# Side-chain variants of a minibinder against a pentapeptide repeat protein

The target, a bacterial pentapeptide repeat-containing protein: MTRFSLVLTALLFVAAQSFGFSPSDVDSLLKQVAKQKERIICNRCDLSAAKLTDIDLSYADLRGANLSRANLRNADLRETDLREASLRDANLSYAILRGAIFCNTVLPDGGVSNKDC

The starting binder, 75 residues long: MVKFDEKEKEELKKVIPRLEKLANSSDEELRKAVIPGPEGSVIYWDEEIEMMFPISNHEDAKKVPEEIKRQLAEQ

The predicted pose of the binder on its target:
Amino acid sequence: MTRFSLVLTALLFVAAQSFGFSPSDVDSLLKQVAKQKERIICNRCDLSAAKLTDIDLSYADLRGANLSRANLRNADLRETDLREASLRDANLSYAILRGAIFCNTVLPDGGVSNKDC
Amino acid sequence: MVKFDEKEKEELKKVIPRLEKLANSSDEELRKAVIPGPEGSVIYWDEEIEMMFPISNHEDAKKVPEEIKRQLAEQ
């Protein structure tokens, strides 16, 4: 039992890593968005490759978040704190970033913005 | 869909003629106006409204203004 359980656990872990996302962090983020009661906070969370189309992340605290390869098409990122976050290869088509904070922030092209340091 | 405030609507209306001008520009002018995006794609970053638009070629530069107009009409 223990050997079989460890193999199954390892296979599930590898599959999750192959998609480049953390299901618990994405689920937590989406629950916060659905409640719309308080500021969204996802510091240093793993949102890599997450499907976040049309999401309202305005005023969110995403410092240090991994948004690499995330699909943020049509996302509202106004006033979002993106300091130390990575948007490498993220899809930001039609995303609005007015007032977002960039400091040591990796852009979709892999460059780093220090616009607001 | 993102809801724009009145200032953003004014800025977005100004994006339309900028993109239409890009649609009628030379290939060289288009290449200078776009930047590298995800997975080897190219995108247009508009510094005035701080939005990114999926424009890889002149056809996109024609289609994107129409999508912007549709979004504005829905608000």
């Amino acid at each position: 039992m223990t050997r079989f359980s460890l193999v199954l656990t390892a296979l599930l872990f590898v599959a999750a890593q192959s998609f480049g996302f953390s299901p618990s962090d994405v689920d937590s983020l989406l629950k916060q968005v659905a409640k719309q009661k308080e500021r969204i906070i996802c510091n240093r969370c793993d949102l890599s490759a997450a499907k976040l189309t049309d999401i309202d992340l305005s005023y969110a605290d995403l410092r240090g978040a991994n948004l690499s390869r995330a699909n943020l098409r049509n996302a509202d990122l106004r006033e979002t704190d993106l300091r130390e976050a990575s948007l490498r290869d993220a899809n930001l088509s039609y995303a609005i970033l007015r007032g977002a904070i960039f400091c040591n922030t990796v852009l979709p092209d892999g460059g780093v913005s220090n616009k607001d340091c | 869909m993102v809801k724009f405030d009145e200032k953003e609507k004014e800025e977005l209306k100004k994006v339309i003629p900028r993109l239409e001008k890009l649609a009628n520009s030379s290939d060289e002018e288009l290449r200078k106006a776009v930047i590298p995006g995800p997975e080897g794609s190219v995108i247009y970053w508009d510094e005035e409204i701080e939005m990114m638009f999926p424009i890889s070629n002149h056809e996109d530069a024609k289609k994107v203004p129409e999508e912007i107009k549709r979004q504005l009409a829905e608000q």

The site consists mostly of target loops. The binder's third strand lies along them, with E50 and M52 making backbone hydrogen bonds to target Y94, A95 and L97. Largely nonpolar binder side chains gather around target Y94 and I96, while binder D5 and E8 form salt bridges at the basic patch of target R78 and R98.

Every structure and binding outcome here is computed, and none is measured. Each variant is built on and compared with the best design so far, called the reference.

## M52→V

M52→V is predicted to strengthen binding and becomes the reference. Like methionine, this third-strand valine touches target L92 and hydrogen-bonds through its backbone to target Y94 and A95, although binder M51 loses contact with A95. The contacts do not explain the gain. Valine's β-branched shape favors strands, so it may steady the pairing.

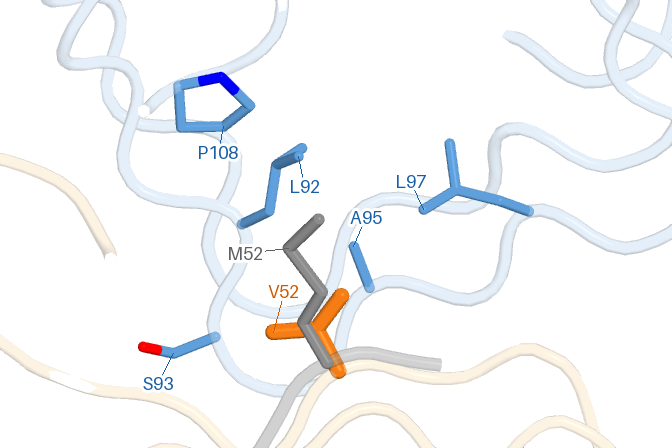
M52→V near target L92, A95 and L97, with the old side chain gray, the new one orange and target residues blue. These views use one predicted model apiece and draw its polar contacts as dashes; the text counts only contacts that most of the models share.

## H58→K

H58→K scores about level with the reference and is not kept. Neither side chain at this third-helix position holds a lasting contact with the target, which probably explains the indifference.

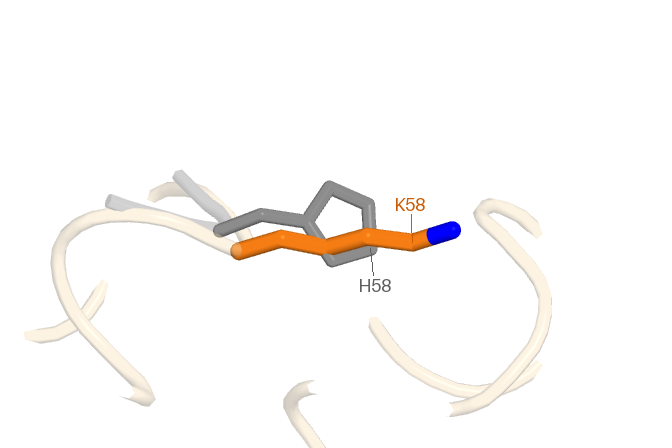
H58→K, with no target residue close enough to draw.

## E50→G

Predicted binding is essentially unchanged by E50→G, so the reference stands. Glycine gives up this third-strand residue's contact with target R98 but preserves the backbone hydrogen bond to target L97, and binder W45 gains contact with target F102. The backbone seems to matter more here than the side chain.

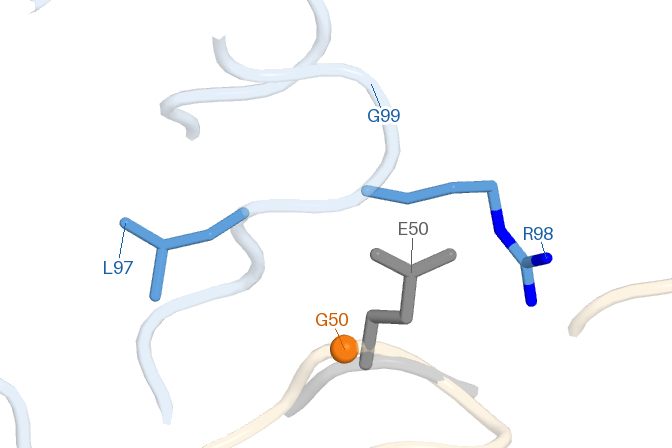
E50→G beside target L97, R98 and G99.

## M51→H

The M51→H variant is predicted to bind more weakly and is set aside. Methionine reaches from the third strand to target Y94 and I96, whereas histidine only grazes A95 and I96. Binder V52 also loses its backbone hydrogen bond to target A95. New contacts appear elsewhere, including a salt bridge from binder D5 to target R78, but apparently cannot offset a rigid, polar ring on this nonpolar surface.

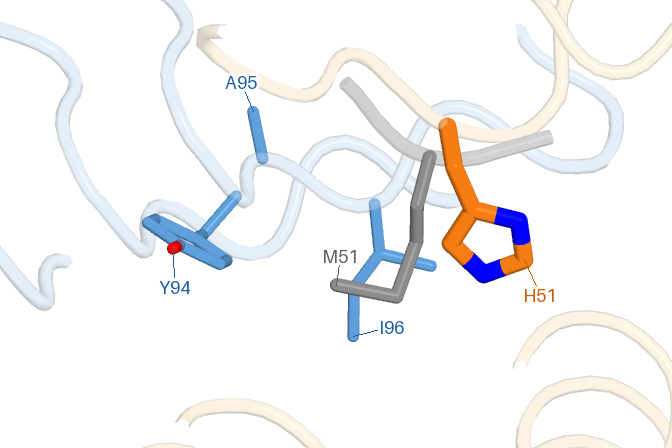
M51→H beside target Y94, A95 and I96.

## P54→T

P54→T scores below the reference, so proline stays. Its ring, in the third strand, rests against target S93 and Y94. Threonine hydrogen-bonds to S93 but lets go of Y94. Even with added contacts elsewhere, to target N74 and P108, the trade looks unfavorable, perhaps because a surface hydrogen bond merely replaces one to water.

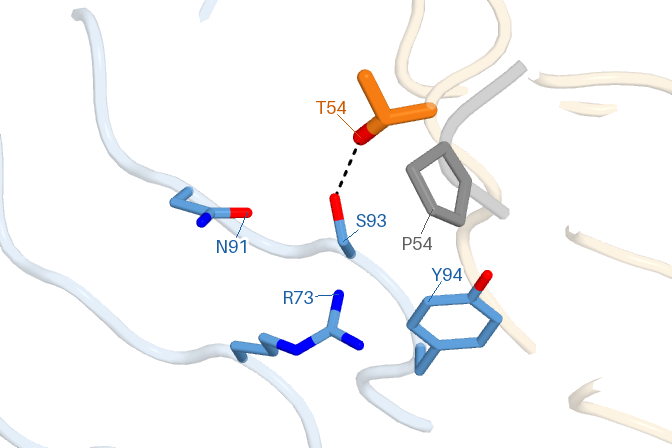
P54→T with target R73, N91, S93 and Y94.

## M51→W

M51→W is predicted to weaken binding greatly and is dropped. Tryptophan still touches target I96 but loses Y94, and binder V2 loses target D76. Hydrophobicity alone seems insufficient: a broad, stiff ring probably cannot follow the surface as methionine does.

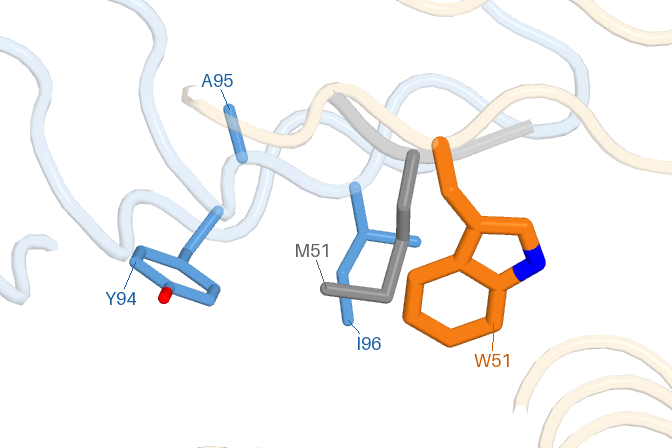
M51→W beside target Y94, A95 and I96.

## E67→K

With E67→K, the design is predicted to bind more weakly, and glutamate is retained. Either side chain reaches from the third helix to target Y94, but lysine brings a positive charge close to target R73. Repulsion is the likely cost, despite new contacts from binder W45 and E50 to target L92 and L97, respectively.

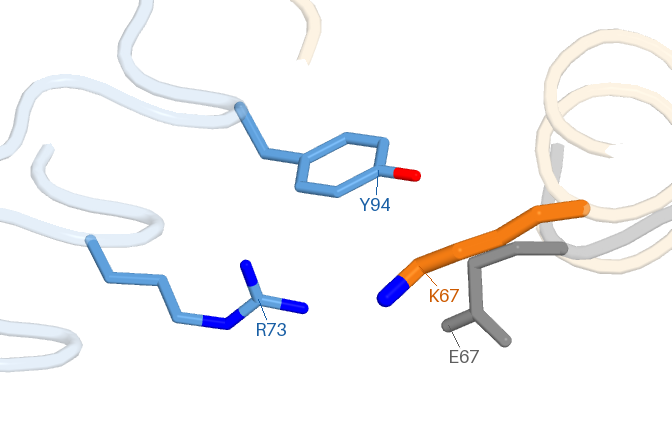
E67→K with target R73 and Y94.

## K7→E

K7→E makes no appreciable difference to predicted binding and is not carried forward. This first-helix position has no persistent target contact with either residue. The effect of a charge reversal thus seems to depend on what lies nearby.

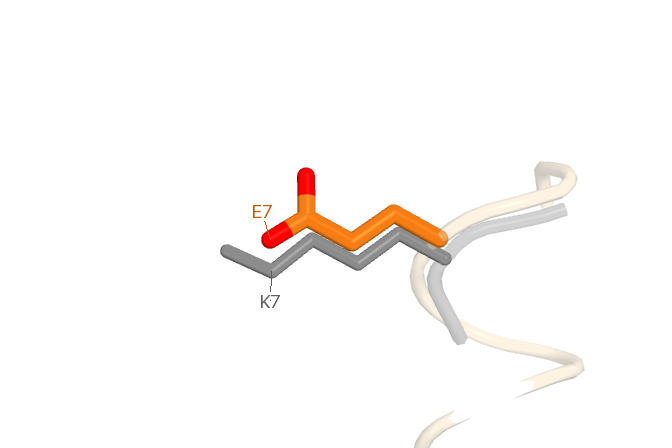
K7→E, with no target residue within drawing range.

## V2→I

V2→I scores far above the reference and replaces it. In the binder's N-terminal loop, valine touches target D76 and I96. Isoleucine, one carbon larger, keeps both and also reaches A75. Elsewhere, binder I49 meets target I96, binder M51 regains target A95, and binder E11 forms a salt bridge with target R98. A fuller nonpolar fit may help the surrounding interface settle.

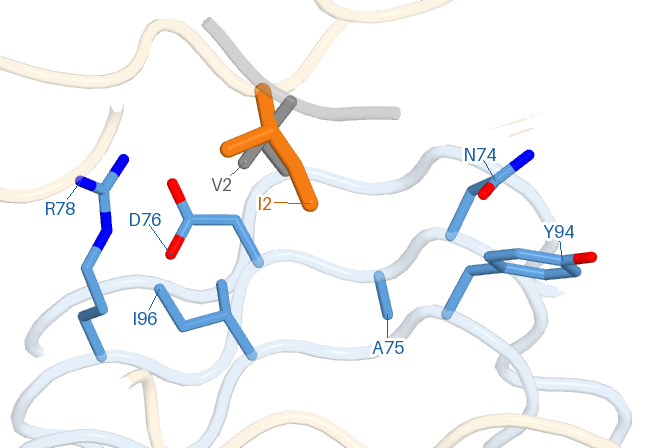
V2→I among target residues including A75, D76 and I96.

## I49→L

I49→L is predicted to weaken binding, leaving the reference as it is. Isoleucine in this binder loop sits against target I96, while leucine only brushes I96 and R98. The binder's E11 salt bridge and its M51 contact with target A95 disappear too. The two side chains are isomers, so the position of the branch is the likely cause.

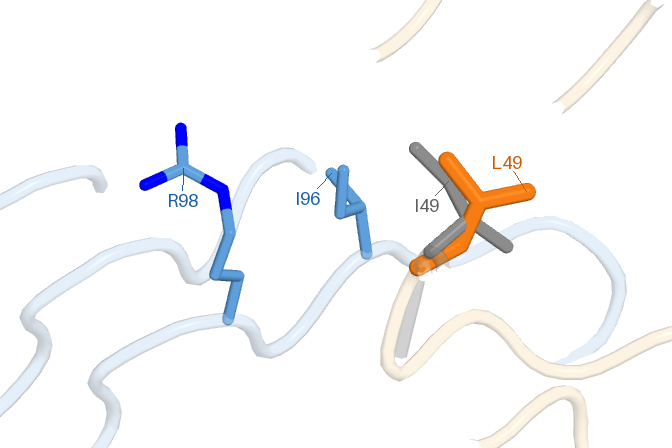
I49→L near target I96 and R98.

## P36→K

The P36→K variant scores far below the reference and is discarded. Proline in the first strand lightly touches target D109, and lysine makes a salt bridge to it. However, binder E11, P38 and I49 lose their respective contacts with target R98, P108 and I96. Proline may maintain a backbone shape that is worth more than the new charge pair.

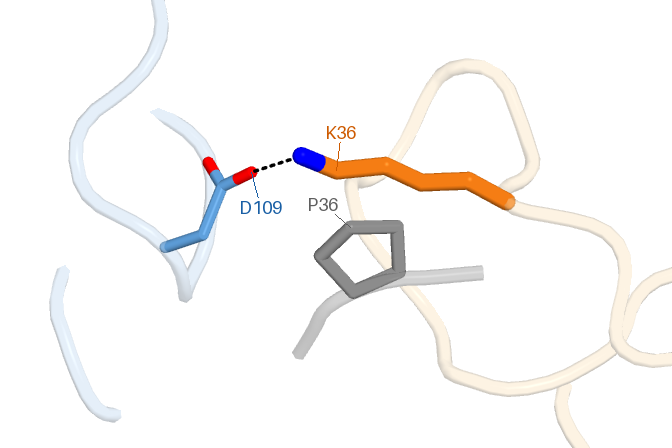
P36→K near target D109, with the old binder laid onto the new pose.

## I2→N

Much weaker binding is predicted for I2→N, so isoleucine remains. Asparagine still touches target D76 and I96 and adds a hydrogen bond to the backbone of target N74, but loses A75. The contacts that binder E11, I49 and M51 gain with V2→I also vanish. A polar amide is costly to strip of water and probably fills this space poorly.

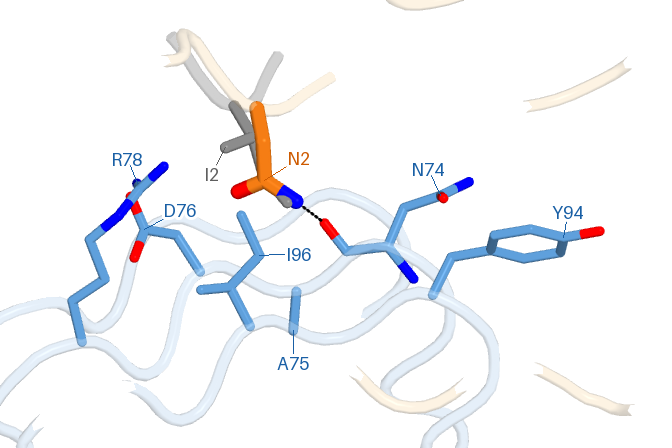
I2→N among target residues including N74, A75, D76 and I96.

## V42→Y

The V42→Y variant is predicted to bind more tightly and becomes the reference. Neither residue at this second-strand position makes sustained contact with the target, so direct contacts do not explain the gain. Binder W45 picks up target L92 and F102, and binder E8 settles against target R78, while binder P38 and I49 lose target P108 and I96. Tyrosine may act indirectly, by adjusting how the binder's sheet sits.

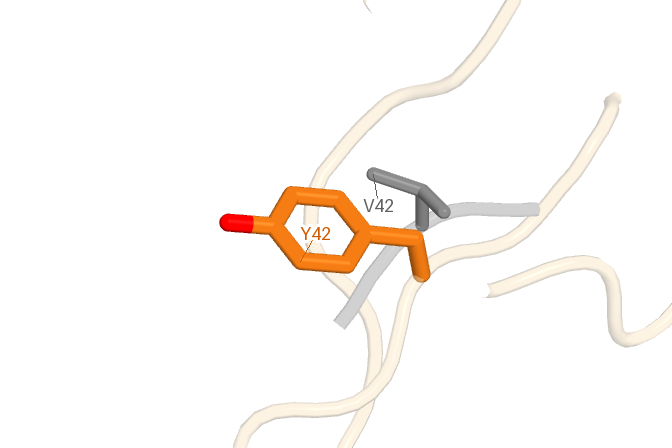
V42→Y, with no target residue near enough to show.

## I2→M

I2→M is predicted to weaken binding sharply and is not kept. Methionine retains target D76 and I96 but misses A75. Binder M51 also loses target Y94, amid other losses and some new polar contacts. Since methionine is nonpolar too, this loop position appears to need isoleucine's compact, branched shape.

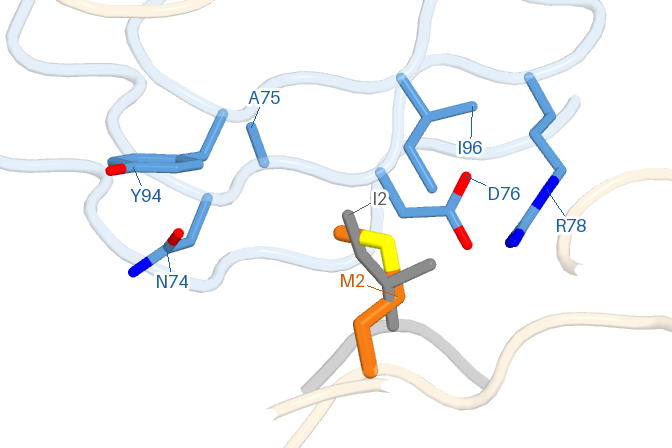
I2→M among target residues including A75, D76, Y94 and I96.

## M51→Q

M51→Q scores far below the reference, and methionine stays. Glutamine touches target I96 and hydrogen-bonds to the backbone of Y94, but lacks methionine's close fit against Y94 and A95. Binder E8 also stops resting against target R78. Glutamine resembles methionine in length and flexibility, which points to polarity as the problem.

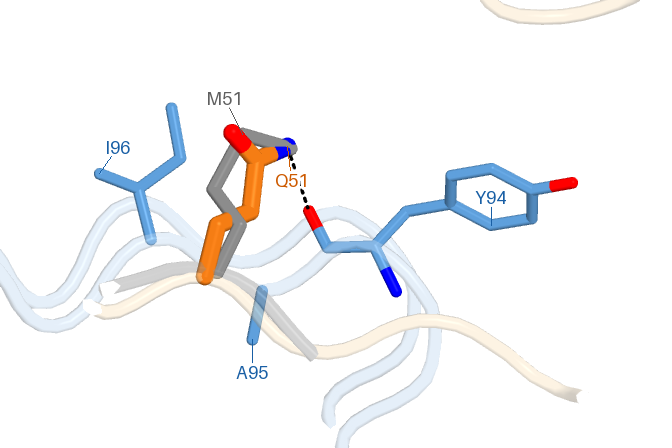
M51→Q beside target Y94, A95 and I96.

## E50→G, revisited

On the current reference, E50→G again scores about the same and is not adopted. The backbone hydrogen bond to target L97 survives, while the contact with target R98 goes, as does that between binder M51 and target A95. The glutamate side chain appears dispensable in both backgrounds.

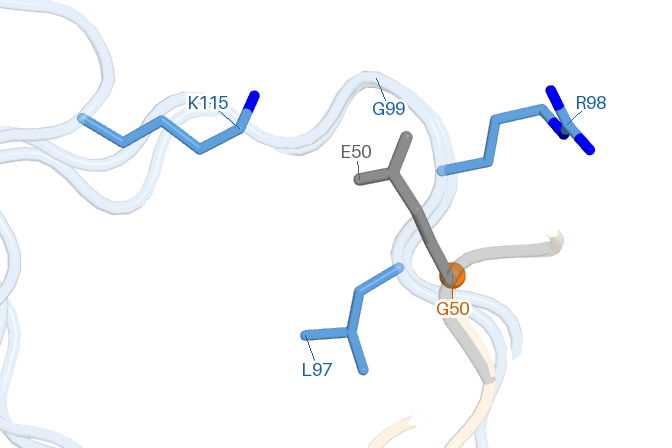
E50→G with target L97, R98, G99 and K115.

## The resulting design

The best design carries V2→I + V42→Y + M52→V and is predicted to bind far more tightly than the start, with a confidently modelled interface.

Its sequence: MIKFDEKEKEELKKVIPRLEKLANSSDEELRKAVIPGPEGSYIYWDEEIEMVFPISNHEDAKKVPEEIKRQLAEQ

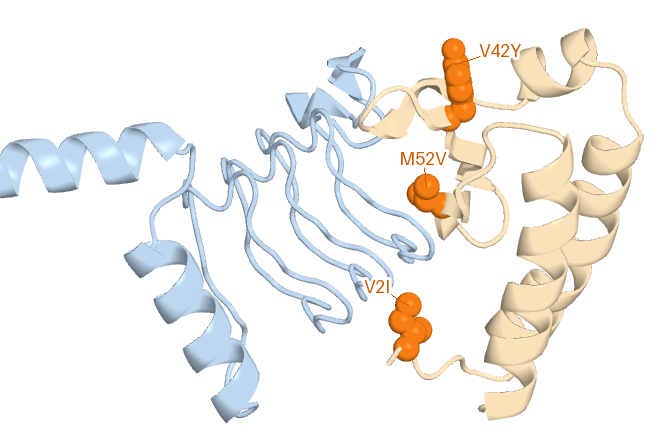
The whole final complex, with the target pale blue, the binder pale orange and side chains that differ from the start as orange spheres.

## What this target wants from a binder

The predictions favor a binder strand whose backbone pairs with target Y94, A95 and L97, surrounded by closely fitted nonpolar side chains. Around target I96, they prefer isoleucine at binder positions 2 and 49 and flexible methionine at 51. Valine suits binder position 52, and proline suits 54, against target Y94. Binder P36 and Y42 are also favored, possibly for shaping the sheet.

In the final model, binder W45 covers target L92, L97, F102 and L107, and binder E8 pairs with target R78 and R98, though no variant tests either position. Binder positions 7, 50 and 58 tolerate the mutations tried.

The predictions disfavor polar or bulky replacements at binder position 51, polar or unbranched ones at 2, leucine at 49, and positive charge near target R73. They also argue against buying a hydrogen bond or salt bridge at the expense of a snug nonpolar fit.